# Side-chain swaps in a nanobody designed against a Gfo/Idh/MocA-like domain

Target sequence: MINFGIIGAGNIANRFADSLSHFKDANLYAVACRGIEKAAAFQRKHPCQLIYDDYDELLSNKDIDIVYIAVPHGFHYLWISKALKKGKAVLCEKPATLNAEQMKSAK

Starting nanobody (VHH) sequence: QVQLQESGGGLVQAGGSLRLSCKASGITSNIIIVTWYRQAPGKERELVALIIGNVFPGTVDSVKGRFTISRDNVQNTVYLEMNNLKPEDTAVYYCNAFIGSSPDDYWGQGTQVTVSS

In silico complex, binder last:
Amino acid sequence: MINFGIIGAGNIANRFADSLSHFKDANLYAVACRGIEKAAAFQRKHPCQLIYDDYDELLSNKDIDIVYIAVPHGFHYLWISKALKKGKAVLCEKPATLNAEQMKSAK
Amino acid sequence: QVQLQESGGGLVQAGGSLRLSCKASGITSNIIIVTWYRQAPGKERELVALIIGNVFPGTVDSVKGRFTISRDNVQNTVYLEMNNLKPEDTAVYYCNAFIGSSPDDYWGQGTQVTVSS
């Protein structure tokens, strides 16, 4: 079982959650948004165990293996760096400049 | 414009192997989620495998251990390696790409896989 966390709740996050629902060995574990009401709405649409309004709290959850980061472009490197320091594998919608660093952390 | 082209289908005896390719062209942004579907005659299209970035390759239970999905970012190609093929794997196989900047998915035209007993 692989536990996924999502940071952000945009169009790609919804599609990502839909895709995961087809696989028994993938679990949408948690989602974090800049507002608990937005996270709750996402949870009603895409069932998951936990919701957060604090990205650092999601990243501190030891049961999460992979984090999909869908934050605004100017914050990508901040949240990718934090996720990698917490031992998470990272999936990001703009991976071109991050592929080498992500491969280092995926072991 | 983004276009997907499947190849590698054909006729094979049960127990045989095929490698399907989904080559993407016209890409102006990253393909984030690539999914293989299949549709047998008289049945609904069903998801078979997906790959999310380079992080999560997944297959459904019915093909787990027999099918493997992988991605070559240099070639912009996703592969579906199908081993130990069974007659029930007979279908048209389609690749699908979801790119977060687009409201719609992109679909290939499909490639026929026929497994004889």

The target was a Gfo/Idh/MocA-like oxidoreductase N-terminal domain-containing protein from Bacillota, and the sequence may cover just one domain of it. The site spanned helical residues (I12, R15, F16, S19, L20, H22), strand residues (I2, F4, A26, I66, Y68, A89 to C92) and loop residues (F23 to D25, E93, K94). Its strands were largely hydrophobic, while its charges lay on the helical and loop segments.

All structures and effects below were computed by a predictive model, and none was confirmed by experiment. Residues are numbered sequentially along each chain, without an antibody numbering scheme. Each candidate was made from the best design so far and compared with it, beginning with the starting nanobody, which the model could not place reliably on the target.

## 1. I52L + G58S

These two CDR2 swaps left predicted binding essentially unchanged. One rearranged the branching of a hydrophobic side chain and the other added a small hydroxyl-bearing one. The nanobody still lacked a dependable position on the target, so there were no contacts to interpret. The starting design was kept.

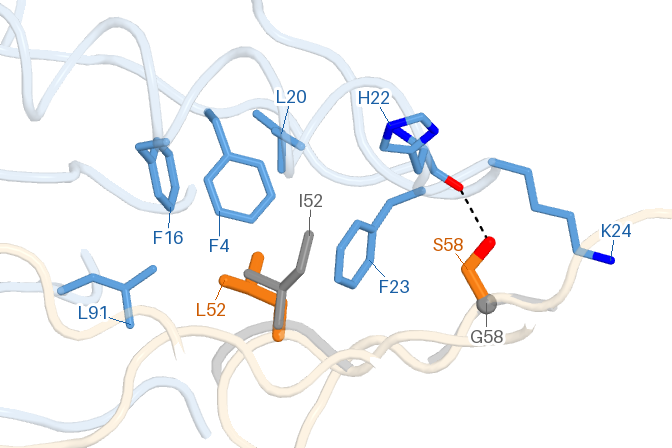
I52L + G58S near target F4, F16, F23 and L91, with the old binder laid onto the new pose, old side chains in gray, new ones in orange and target residues in blue. Dashes in these pictures mark polar contacts in a single prediction; a bond that most other predictions lack is treated as absent in the text.

## 2. I33M + G53R

With I33M in CDR1 and G53R in CDR2, the modelled interaction got stronger. The nanobody now took up a definite pose. Its M33 rested against S19 on the target helix, while its R53 lay along target L91 and hydrogen-bonded to the backbone of target C92.

Arginine can suit such a strand because its hydrocarbon stem covers a nonpolar side chain while its tip donates hydrogen bonds to exposed carbonyls. The share of each swap in the gain was unknown, and both were carried forward.

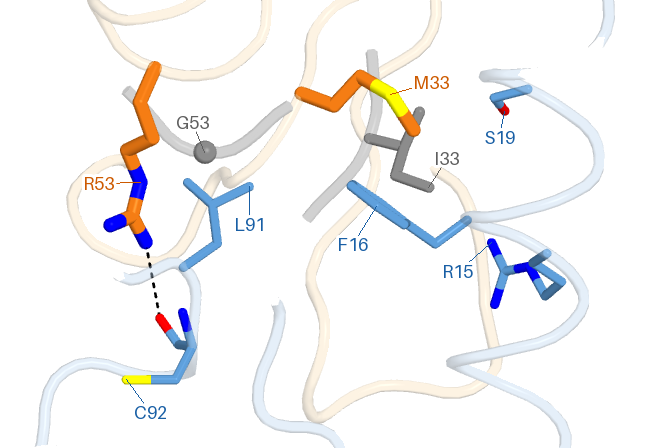
I33M + G53R beside target F16, S19, L91 and C92.

## 3. S29D + V55L + P103A

This combination, with one swap in each CDR, was predicted to strengthen binding. In CDR2, V55 had touched target I66 and L91, and the longer leucine also reached target A89. In CDR1, D29 only grazed target P95, where serine had had no lasting partner.

CDR3 gave up polar contacts: A103 lacked the backbone hydrogen bond that proline had made to target R15, and binder S101 lost its bonds to target E93. Given those losses, the contacts did not clearly explain the gain, and no single swap could be credited. All three were kept.

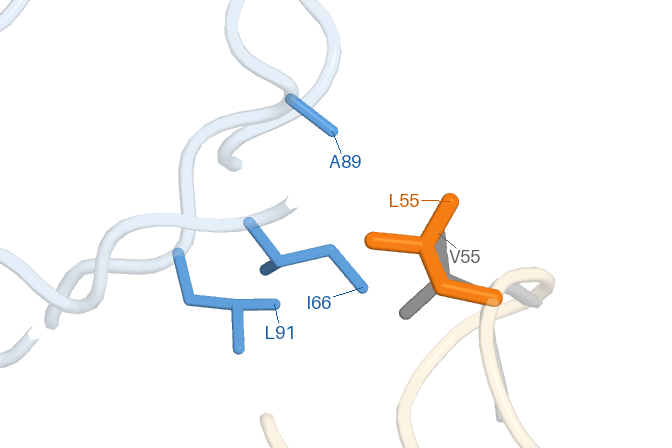
V55L beside target I66, A89 and L91.

## 4. I52G

The predicted effect of this CDR2 swap was strongly negative. Binder I52 had nestled among target F4, F16 and L91, a hydrophobic cluster where strands and helix meet. With glycine there, the model could no longer settle on a pose. Removing the side chain probably left the cluster uncovered and loosened the loop as well. The swap was dropped.

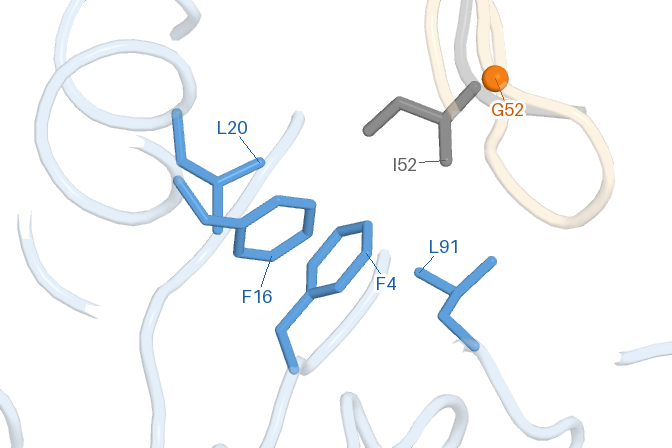
I52G laid onto the earlier design's pose, near target F4, F16, L20 and L91.

## 5. N30G

Swapping this CDR1 asparagine for glycine made no appreciable difference to predicted binding. Binder N30 had only brushed target E93, K94 and P95, and glycine kept a faint touch on K94.

New contacts appeared between binder D29 and target K94, binder L50 and target S19, and binder S101 and target E93, without a net benefit. The asparagine seemed dispensable here, but the best design so far stayed as it was.

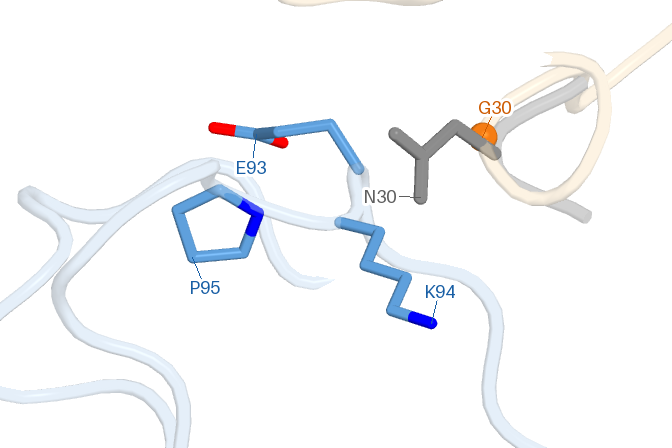
N30G beside target E93, K94 and P95.

## 6. P57T

With threonine replacing this CDR2 proline, the nanobody was more likely to bind, by the model. Neither residue made lasting contact with the target, and the only other change was that binder F98 drew away from target I12.

The contacts therefore did not explain the improvement. Removing the proline ring may have let the loop settle more comfortably, though that was conjecture. P57T was carried forward.

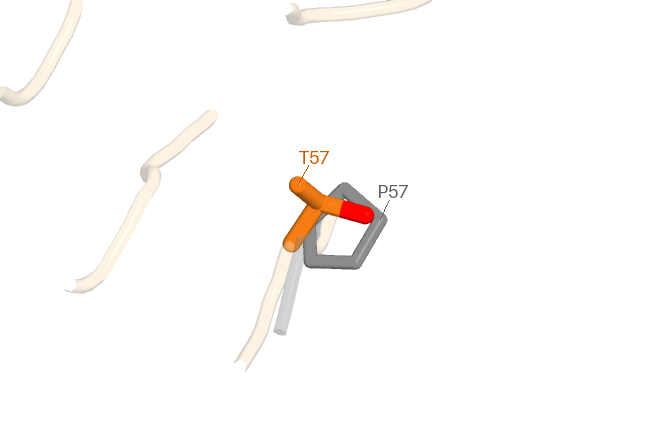
P57T, with no target residue close enough to be drawn.

## 7. I52L

Made alone in CDR2, this swap gave a candidate that was superior by the score. Leucine met the same target residues as isoleucine had: F4, F16 and L91. Elsewhere, binder N30 came against target E93, framework L47 reached target S19, and binder F98 regained target I12.

Leucine branches one carbon farther from the backbone, which may have seated the nanobody better against the cluster. The same swap had shown no benefit in candidate 1, alongside G58S and before there was a reliable pose. This time it was kept.

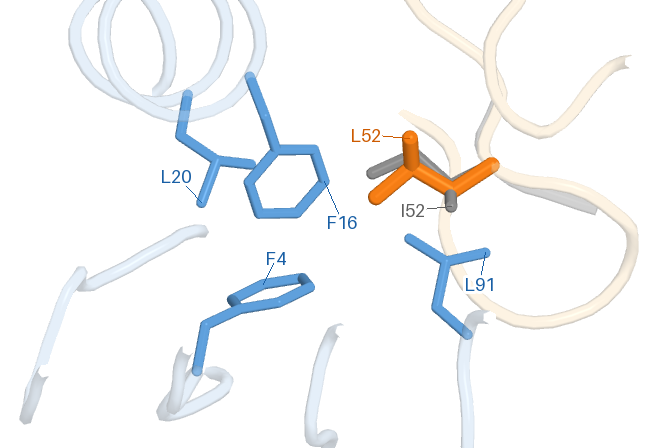
I52L among target F4, F16, L20 and L91.

## 8. L55V + D105Q

The modelled interaction got much weaker with this pair. In CDR2, valine held on to target I66 but lost A89 and L91. In CDR3, binder D105 had formed a salt bridge with target R15, whereas neutral glutamine lay against that arginine and hydrogen-bonded to it.

Binder S101 gained a backbone hydrogen bond to target E93, which did not compensate. The lost charge pair, the reduced strand coverage or both could have been responsible. Neither swap was kept.

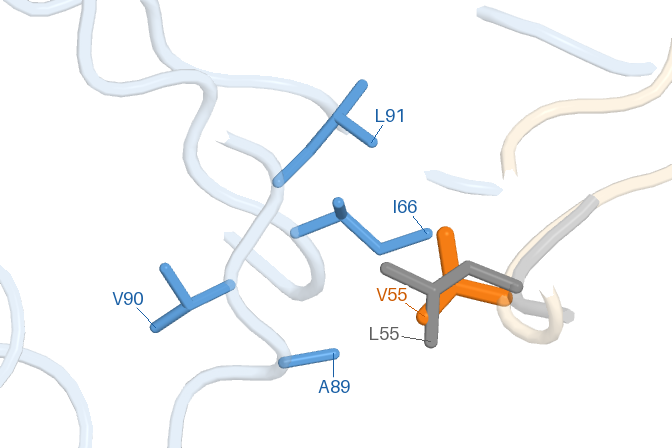
L55V beside target I66, A89, V90 and L91.

## 9. S102A

The predicted effect of this CDR3 swap was neutral. Serine and alanine alike only skimmed target I12, so the hydroxyl apparently contributed little to the interface. The best design so far retained its serine.

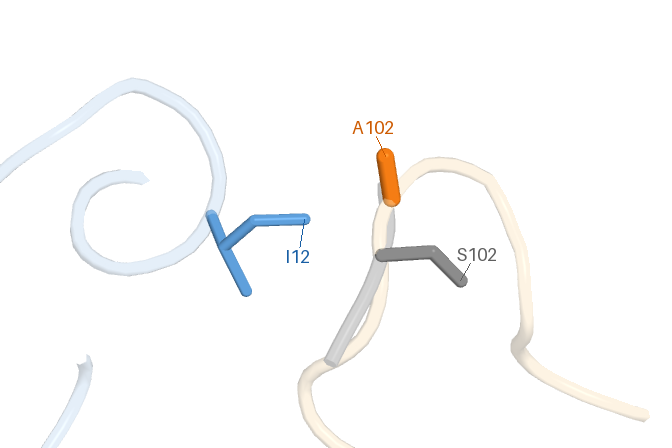
S102A near target I12.

## 10. N96H + G100L

These two CDR3 swaps were predicted to weaken binding sharply. Binder position 96 had no steady partner on the target as either residue. Binder G100 had lightly touched target I12, Y68 and E93, and leucine pressed against them all. Both L100 and binder S101 gained backbone hydrogen bonds to target E93.

Meanwhile, binder I32 lost target Y68 and binder L47 lost target S19. The bulky leucine may have pushed other parts of the nanobody away, or histidine may have disturbed the base of the loop. Added local contact had not made a better design, and the pair was dropped.

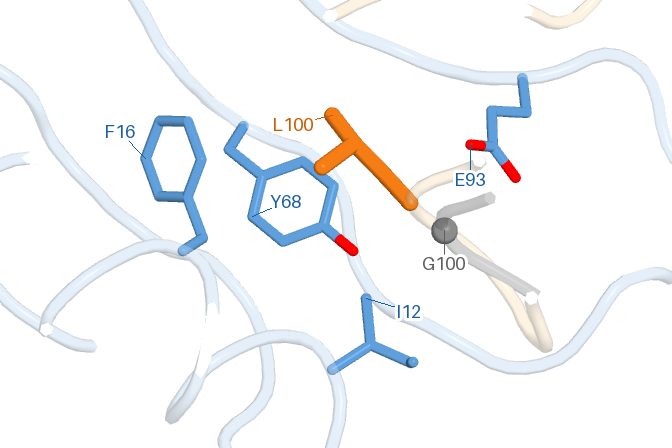
G100L beside target I12, F16, Y68 and E93.

## 11. N30G + G58S

Together, these swaps had a positive predicted effect. In CDR1, N30 had by now been resting on and hydrogen-bonding to target E93, which glycine merely grazed. In CDR2, G58 had hardly reached target F23, whereas serine sat against that ring and hydrogen-bonded to target D25. Binder S101 also gained a backbone hydrogen bond to target E93.

Since N30G alone had been neutral in candidate 5, the serine was a plausible source of the gain, but that comparison came from an earlier background and did not settle it. Both swaps were carried forward.

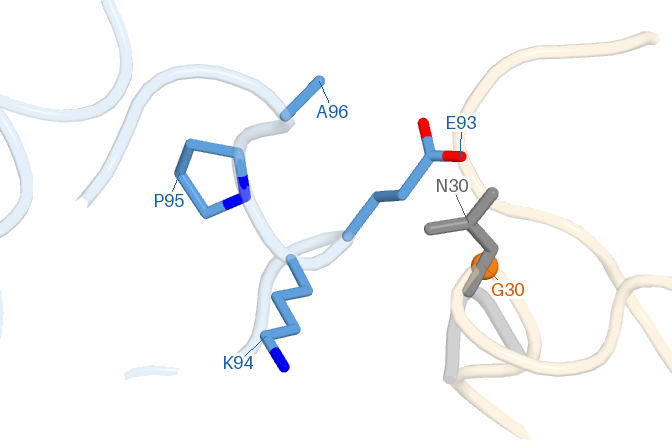
N30G beside target E93, K94, P95 and A96.

## 12. L52P + G100P

Prolines at these CDR2 and CDR3 positions made the nanobody far less likely to bind, by the model. Binder L52 had covered target F4, F16 and L91, while binder G100 had sat just within reach of target I12, Y68 and E93. After the swaps, no reliable pose remained.

Proline restricts the backbone, removes its amide hydrogen and lacks leucine's reach, so either change could have disrupted the fit. Both were dropped.

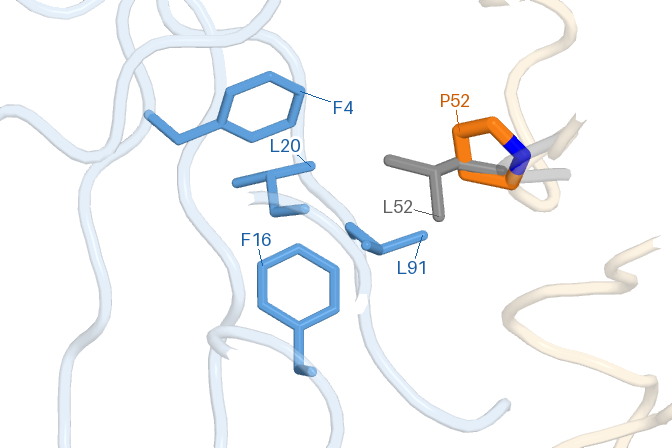
L52P laid onto the earlier design's pose, near target F4, F16, L20 and L91.

## 13. R53Y

Tyrosine at this CDR2 position was inferior by the score. It still leaned on target L91 but did not reproduce arginine's hydrogen bond to the backbone of target C92. Covering the leucine thus seemed to be only part of arginine's role, with its flexible, charged tip supplying the rest. R53 stayed.

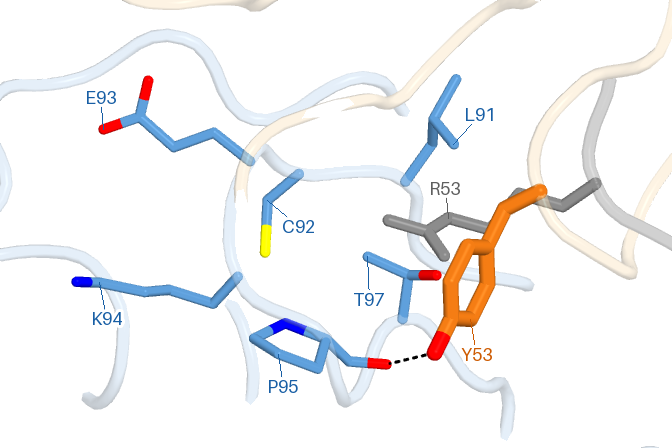
R53Y near target L91, C92, E93 and K94.

## 14. L55V

On its own, this CDR2 swap left the modelled interaction about as strong as before. Valine here touched target I66, A89 and L91, just as leucine had. Binder D105 added close contact with target R15, and binder I32 lost target L91.

Either aliphatic residue evidently served at position 55. This suggested that D105Q had been the main liability in candidate 8, although the backgrounds differed, and it cautioned against crediting V55L for candidate 3. Leucine remained in the best design so far.

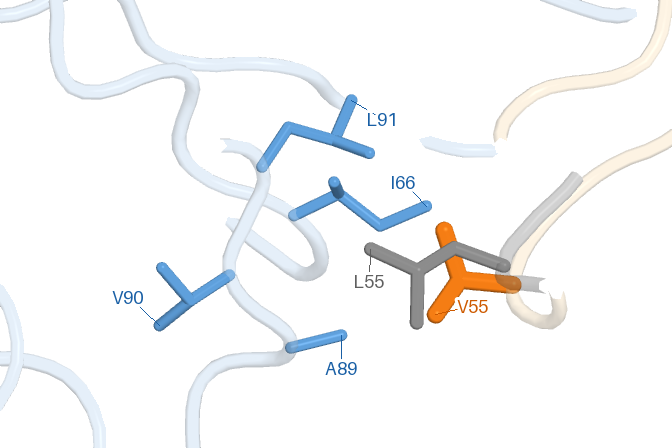
L55V beside target I66, A89, V90 and L91.

## 15. S58W

This CDR2 swap was predicted to weaken binding severely. Binder S58 had fitted against target F23 while hydrogen-bonding to target D25, and with tryptophan the model found no convincing placement for the nanobody. Glycine had been compatible with a pose, so the bulk of the indole was a likelier cause than the lost hydroxyl alone. Serine was retained.

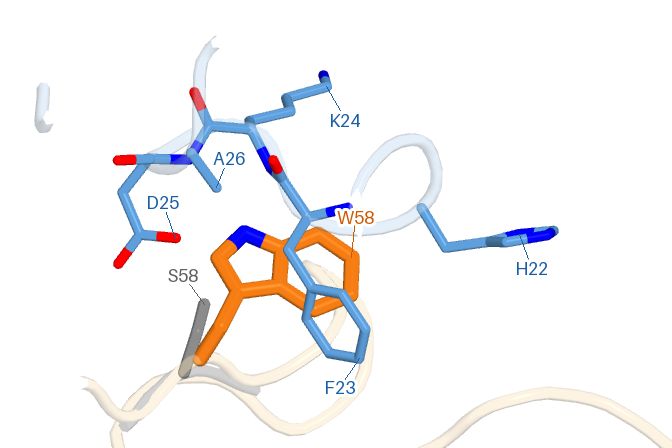
S58W laid onto the earlier design's pose, near target H22, F23, K24 and D25.

## 16. R53H + L55R

The modelled interaction got weaker with these CDR2 swaps. Like tyrosine before it, binder H53 kept contact with target L91 but lost the bond to the C92 backbone. Binder R55 touched target L91 and hydrogen-bonded to the backbone of target V90, while giving up I66 and A89. Binder I32 also lost target L91.

Moving the arginine along the loop thus exchanged one backbone bond for another and put a charge at a hydrophobic patch. Either swap might have caused the decline, and neither was kept.

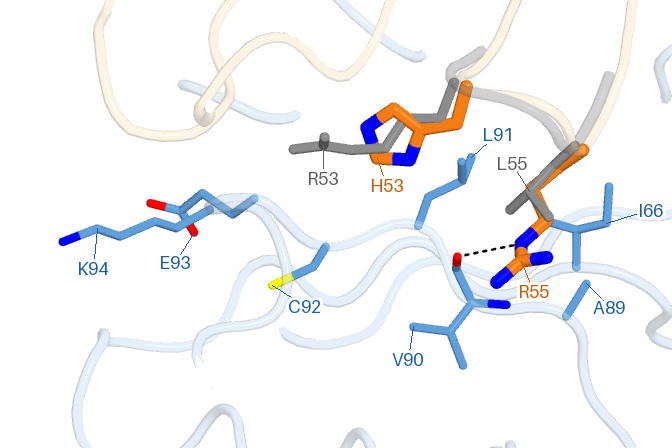
R53H + L55R near target I66, A89, V90, L91 and C92.

## 17. S101N

This CDR3 candidate was level with the best design so far by the score. Serine had hydrogen-bonded to target E93 through both backbone and side chain. Asparagine kept a hydrogen bond and lay against the glutamate, but the backbone bond disappeared, as did the contact between binder I32 and target C92. Either small polar residue appeared adequate, and serine stayed.

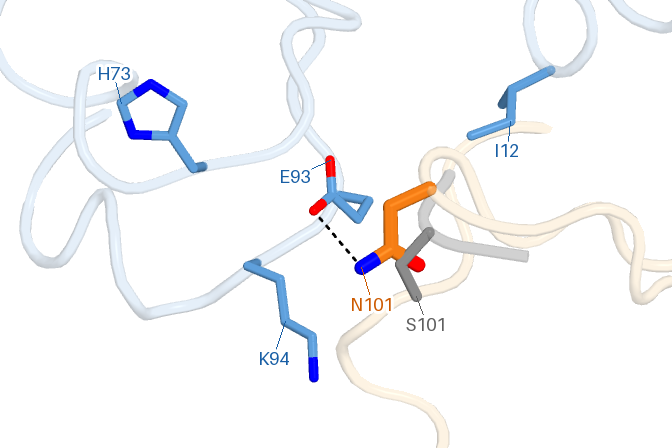
S101N near target I12, H73, E93 and K94.

## 18. L50F + L52V

The predicted effect of this CDR2 pair was strongly negative. Binder L50 had spanned target S19 and F23, but phenylalanine met only F23. The shorter V52 kept target L91 and lost F4 and F16. Binder I32 also parted from target C92, and framework V60 from target F23.

Poorer coverage of the aromatic cluster fitted the earlier results at position 52, although the larger ring at position 50 may also have displaced its neighbours. The pair was dropped.

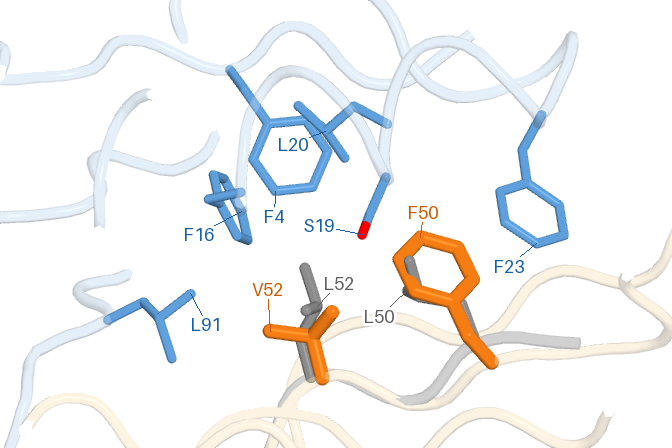
L50F + L52V near target F4, F16, S19, F23 and L91.

## The best design and what the target wants

Candidate 11 was the best overall, carrying S29D + N30G + I33M + I52L + G53R + V55L + P57T + G58S + P103A. It had a confidently modelled interface and was far superior to the start by the score, though whether it really binds is unknown.

Final nanobody sequence: QVQLQESGGGLVQAGGSLRLSCKASGITDGIIMVTWYRQAPGKERELVALILRNLFTSTVDSVKGRFTISRDNVQNTVYLEMNNLKPEDTAVYYCNAFIGSSADDYWGQGTQVTVSS

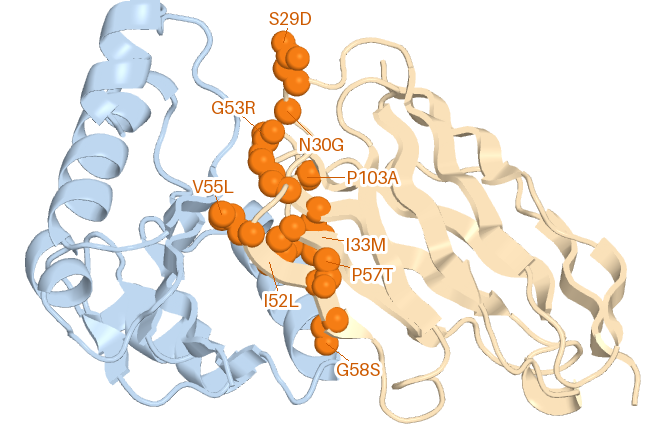
The whole final complex, with the target in pale blue, the binder in pale orange and side chains that differ from the start as orange spheres.

The predictions favored a hydrophobic interface centred on CDR2. Binder position 52 needed an aliphatic side chain long enough to cover target F4, F16 and L91, with leucine preferred over isoleucine. Position 55 accepted leucine or valine against target I66, A89 and L91. Around these, binder I32 met target Y68, L91 and C92, binder M33 met target F16 and S19, and binder L50 met target S19 and F23. Binder F56 (on target I2, F4, D25 and A26), F98 (on target I12 and R15) and framework L47 and V60 (around target F23) extended the surface but were never varied.

For polar contacts, the predictions favored arginine at binder position 53 to reach the target C92 backbone, a small serine at 58 beside target D25, serine or asparagine at 101 for target E93, and probably an acid at 105 opposite target R15. Framework D61 formed a further, untested salt bridge with target K24. Threonine was preferred to proline at binder position 57, despite making no steady contact.

The predictions argued against glycine at binder position 52, tyrosine at 53 and tryptophan at 58. More tentatively, because these were tried only in pairs, they also disfavored proline or valine at 52, phenylalanine at 50, histidine at 53 or 96, arginine at 55, leucine or proline at 100, and removing the charge at 105.